# Designing an antibody Fv against an Aspergillus thioesterase domain-containing protein

The target, an Aspergillus thioesterase domain-containing protein: MSRQEHLIDFDPYPWCRQVISSPAWRPLTTRSTSTNRLFTETLWTDVTIRAHASFYKPPTAAPPTKTGGEVRLLVSLGAGLDGHPGYCHGGMLALIFDDTIHELVEMELKEAAVTATLNVSYRRPVATPAVVLCRVWSDKEPVGRKWVVRATIEDGFGGVFAECESLVVKRRKEGL

The starting Fv, with each chain numbered sequentially: VH: DVQLQESGPSLVKPSQTLSLTCSVTGDSISFAFYSWIRKFPGNRLEYMGYVFFEDKTKYNPSLKSRISITRDTSKNQYYLDLNSVTTEDTATYYCANIARAYWGQGTLVTVSA VL: DIVLTQSPATLSVTPGNSVSLSCRASQSTNSRVHWYQQKSHESPRLLIKYNMALQSGIPSRFRGRGRGTRFRLSINSVETEDFGMYFCQQSLSAPLTFGGGTKLEIK

All structures and binding outcomes here come from computation, not experiment.

## CDR-L3 and CDR-H3

What does L:L92F do? This light-chain leucine packs against target D46, and its backbone hydrogen-bonds to target R50 (target residues carry no chain prefix). The variant is predicted to bind far worse, so the starting design remains the current lead. No reliable pose emerges; the ring may be too bulky here.

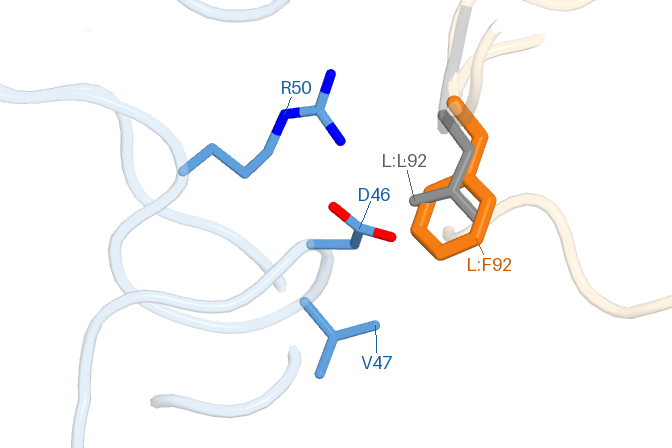
L:L92F near target D46, V47 and R50, with the old side chain gray, the new one orange and the target blue. These views use one predicted model apiece and draw its polar contacts as dashes; the text follows the consensus of the predictions, so the two can differ.

How does H:A99P fare? This heavy-chain alanine lies against I8 and P12. The change is predicted to be very harmful and is dropped. The model cannot place the variant with confidence, perhaps because proline constrains the CDR-H3 backbone.

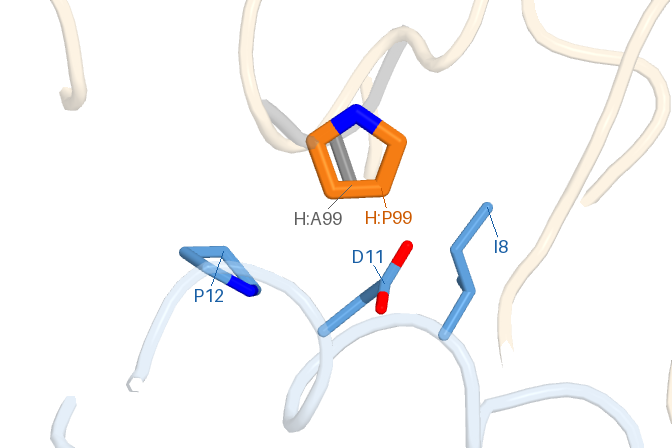
H:A99P overlaid on the earlier pose, near target I8, D11 and P12.

Next door, H:R100 touches D11 and R17, the latter a fellow positive charge. What follows from H:R100I? Predicted binding is much worse, and arginine stays. With no dependable pose, we can only guess that its reach and polarity near D11 outweigh any repulsion.

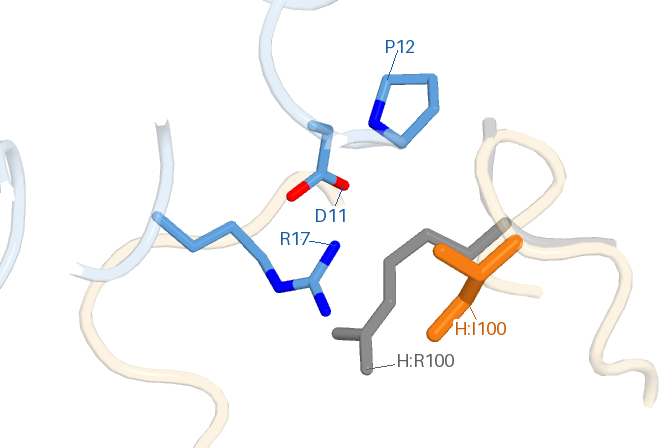
H:R100I overlaid on the earlier pose, near target D11, P12 and R17.

## The light-chain loops and CDR-H1

What about L:N30A, L:R32P, L:Y50T and L:L92I together? L:N30 rests on V47 and A79, hydrogen-bonding to the A79 backbone. L:R32 forms a salt bridge with D9, bonds to the backbone of target L77 and presses against the like-charged R50. L:Y50 lies on P129, and L:L92 meets D46 and R50.

The variant is predicted to bind far worse and is set aside. L:A30 keeps only V47, L:P32 makes no lasting contact, and L:T50 merely grazes P129. L:I92 retains D46, but its backbone bonds to target H6 instead of R50. A new L:S93 hydrogen bond to D46 apparently cannot offset these losses, though no single change can be blamed.

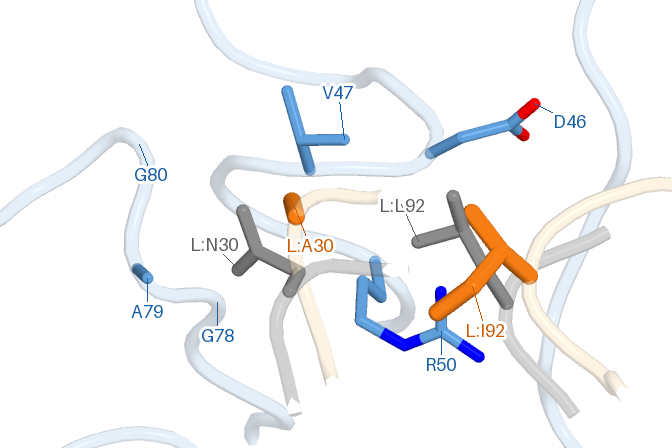
L:N30A and L:L92I near target D46, V47, R50 and A79.

H:F33, in CDR-H1, sits against the target's helical residues L7, I8 and D11. What does H:F33Y do? The added hydroxyl is predicted to be very harmful, so phenylalanine remains. No credible pose results; the site may lack room or a partner for a polar tip.

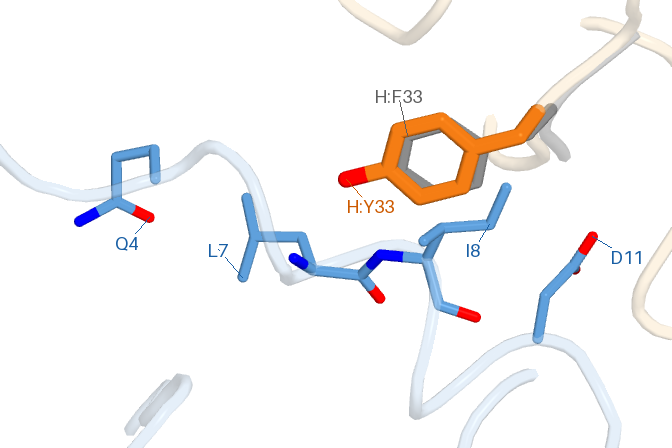
H:F33Y overlaid on the earlier pose, near target Q4, L7, I8 and D11.

How does L:L92R fare, given that the leucine lies on acidic D46 and bonds through its backbone to R50? It is predicted to bind much worse and is discarded. The pose is uncertain, but a long, positive side chain could crowd the site or repel R50.

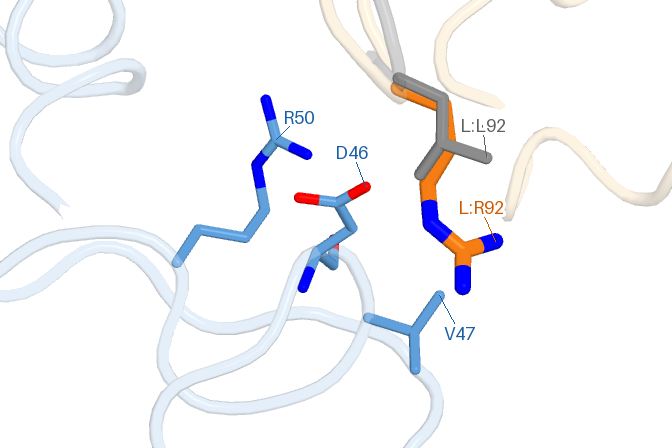
L:L92R overlaid on the earlier pose, near target D46, V47 and R50.

What happens with L:Y50L, at the CDR-L2 tyrosine resting on P129? Predicted binding is far worse, and the current lead stands. Leucine only brushes P129, as threonine did. Aromatic faces pack well against proline rings, which probably explains the preference.

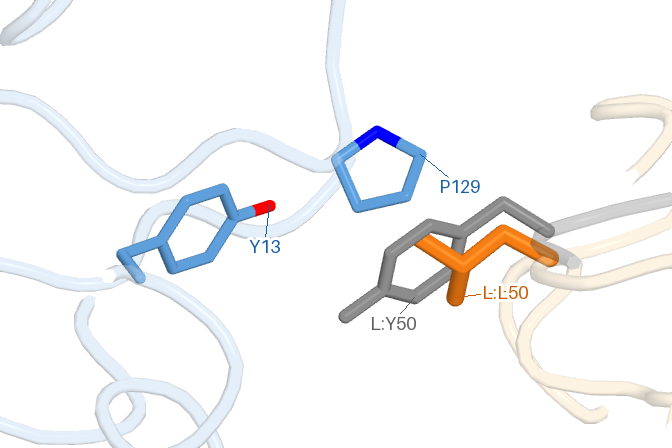
L:Y50L near target Y13 and P129.

And L:R32Y? This CDR-L1 arginine pairs with D9 and bonds to the target's L77 backbone while lying against R50. The variant is predicted to bind better and becomes the current lead. Tyrosine gives up the D9 and L77 bonds, but hydrogen-bonds to R50 and packs against both R50 and P129. L:L92 also gains contact with V47, and L:S93 bonds to D46. The likely benefit is relief of charge repulsion while the space stays filled, something proline did not achieve.

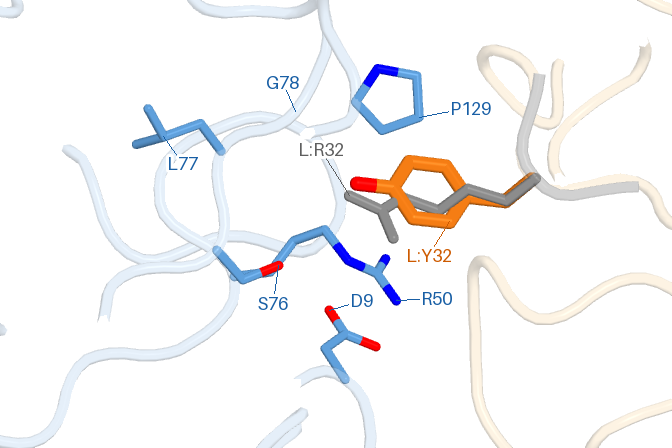
L:R32Y near target D9, R50, L77 and P129.

## CDR-H2 and the light-chain contacts

What comes of combining H:F52Y, H:D55G, L:S31K and L:A94R? H:F52, L:S31 and L:A94 only skim target L7, P129 and Q4, respectively, and H:D55 has no consistent contact.

The set is predicted to be helpful, and all four changes enter the current lead. L:K31 packs against P129, and L:R94 forms a salt bridge with E5. H:Y52 and H:G55 make no more contact than their predecessors, although nearby H:Y50 now meets I8 and H:F53 meets I20. Added packing and charge pairing plausibly contribute, but the credit cannot be divided.

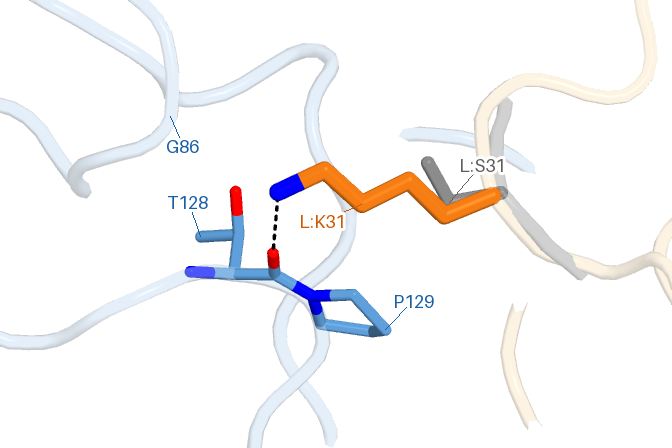
L:S31K near target G86, T128 and P129.

What does L:L92F do in this background, where leucine touches D46 and V47 and its backbone bonds to R50? The variant is predicted to bind worse, so leucine is retained. Phenylalanine preserves those contacts, but L:N30 loses its packing on A79 and L:S93 its bond to D46. The larger ring seems to disturb its neighbors.

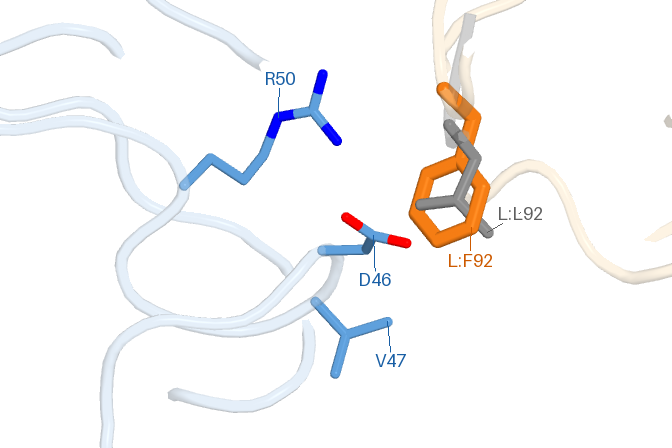
L:L92F near target D46, V47 and R50.

How do H:Y52I, L:L92P, L:S93L and L:R94N fare together? H:Y52 grazes target L7, L:L92 meets D46, V47 and R50, L:S93 bonds to D46, and L:R94 pairs with E5. The combination is predicted to be very harmful and is not kept. No trustworthy pose is found. Proline may distort CDR-L3 while the next two changes remove its polar anchors, but their effects are inseparable.

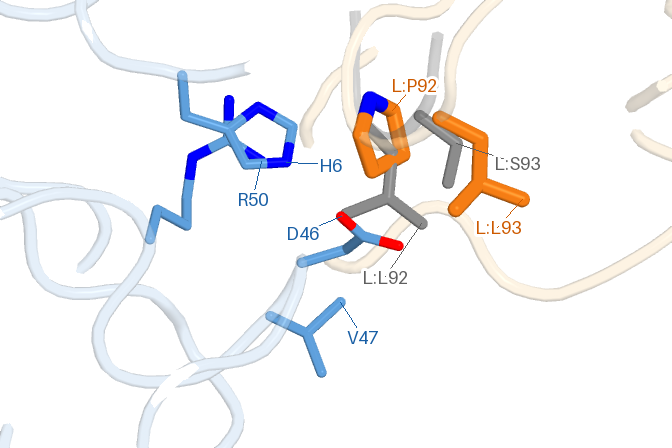
L:L92P and L:S93L near target H6, D46, V47 and R50.

L:K31 rests on P129; what does L:K31R do? It is predicted to be harmless, with binding about unchanged, and the current lead keeps lysine. Arginine retains P129, adds a salt bridge with D82, and hydrogen-bonds to the side chain and backbone of T128. These contacts do not explain the flat result, though exposed polar bonds often barely repay the cost of displacing water.

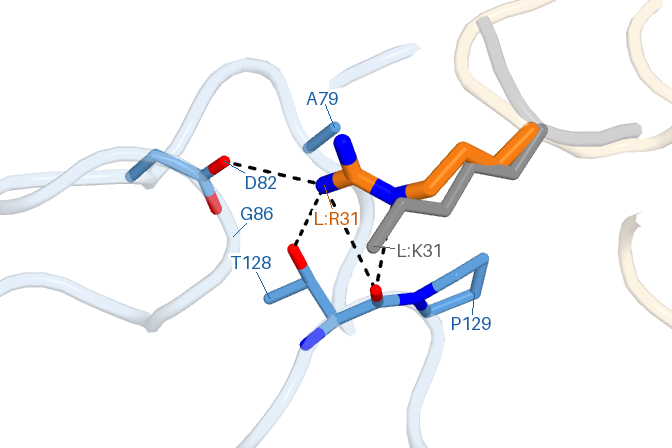
L:K31R near target D82, T128 and P129.

What about H:K58Y, at a CDR-H2 lysine that forms a salt bridge with E5? Predicted binding stays about the same, and the change is not adopted. Tyrosine makes no persistent contact, and L:R94 switches from a salt bridge with E5 to simple packing. Losing both bridges at so little apparent cost suggests that they contribute little.

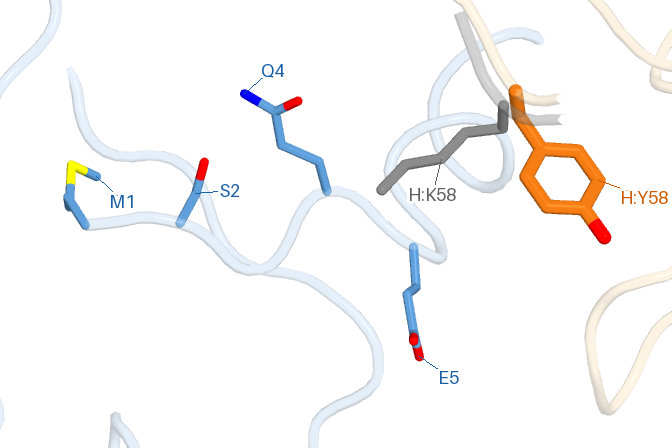
H:K58Y near target M1, S2, Q4 and E5.

## CDR-H3 and the surrounding loops

What follows from H:A32G, H:R100Y, L:K31R and L:L96F? H:A32 skims D11. H:R100 packs against D11, P12 and R17 and, in the current lead, forms a salt bridge with D11. L:K31 lies on P129, while L:L96 has no stable contact.

The variant is predicted to bind worse and is left behind. H:Y100 keeps the packing but trades the salt bridge for hydrogen bonds to R17 and the D11 backbone. H:G32 still skims D11, L:R31 again reaches D82 and T128, and L:F96 meets I8. Elsewhere, H:D27 pairs with R17, H:F53 shifts from I20 to target L7, and L:L92 loses its packing on D46 and V47. Since L:K31R was neutral alone, suspicion falls on the other three, perhaps through the lost bridge or displaced packing.

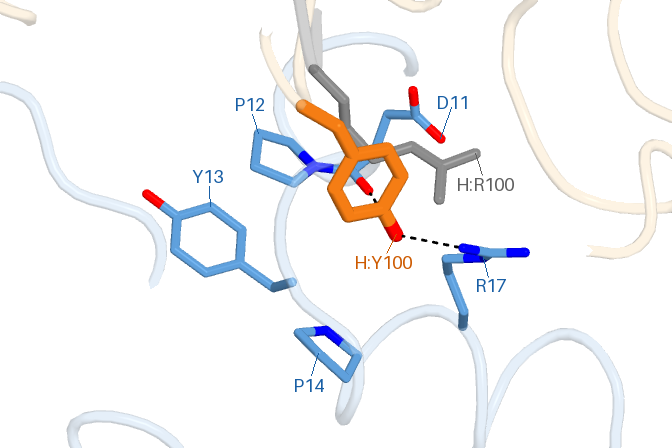
H:R100Y near target D11, P12, Y13 and R17.

How does the set H:A99S, L:K49E, L:S91D and L:L92R fare? H:A99 nestles against I8, D11 and P12, and the framework residue L:K49 grazes P12. L:S91 and L:L92 bond to R50 through their backbones, with L:L92 also touching D46 and V47. Predicted binding is far worse, leaving the current lead in place. There is no convincing pose to inspect. L:L92R was very harmful alone in the starting design and might suffice here, so the other changes cannot be judged.

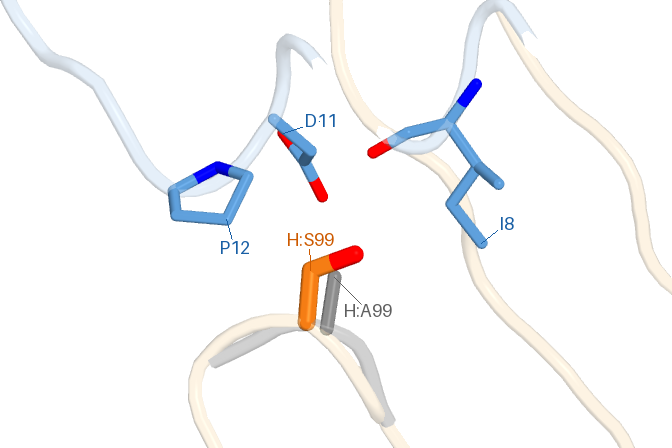
H:A99S overlaid on the earlier pose, near target I8, D11 and P12.

## The whole interface

The best design carries H:F52Y, H:D55G, L:S31K, L:R32Y and L:A94R. It is predicted to bind far better than the start, with a confidently modelled interface.

Its sequence: VH: DVQLQESGPSLVKPSQTLSLTCSVTGDSISFAFYSWIRKFPGNRLEYMGYVYFEGKTKYNPSLKSRISITRDTSKNQYYLDLNSVTTEDTATYYCANIARAYWGQGTLVTVSA VL: DIVLTQSPATLSVTPGNSVSLSCRASQSTNKYVHWYQQKSHESPRLLIKYNMALQSGIPSRFRGRGRGTRFRLSINSVETEDFGMYFCQQSLSRPLTFGGGTKLEIK

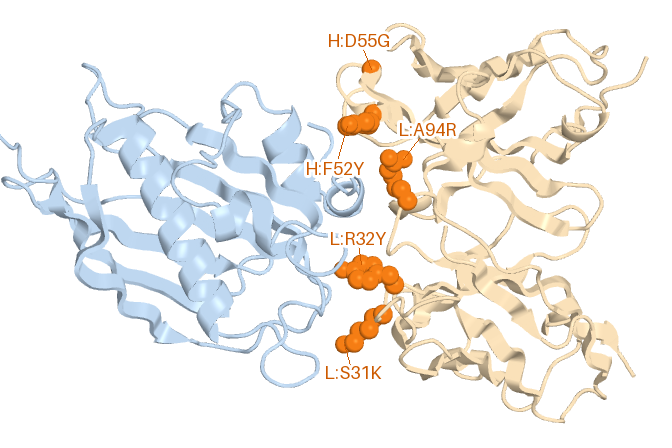
The final complex, with the target pale blue, the binder pale orange and side chains that differ from the start as orange spheres.

Against the target's L7, I8, D11 and P12, the predictions favor phenylalanine without a hydroxyl at H:33, small alanine rather than proline at H:99, and arginine at H:100, within reach of D11. H:N97 also bonds to D11, while H:Y50, H:F53 and H:F31 cover I8, I20 and S21, though these four were never varied.

Around target R50 and P129, they favor tyrosines at L:32 and L:50. Beside D46 and V47, they favor leucine at L:92, with the L:91 and L:92 backbones bonded to R50 and L:S93 to D46. There is more latitude at L:31, which accepts lysine or arginine, and at H:58, whose salt bridge to E5 appears dispensable.

The predictions argue against positive charge pressed against R50, a ring or arginine at L:92, and aliphatic replacements for L:Y50 or H:R100. Extra polar contacts at the edge are not enough by themselves to improve predicted binding.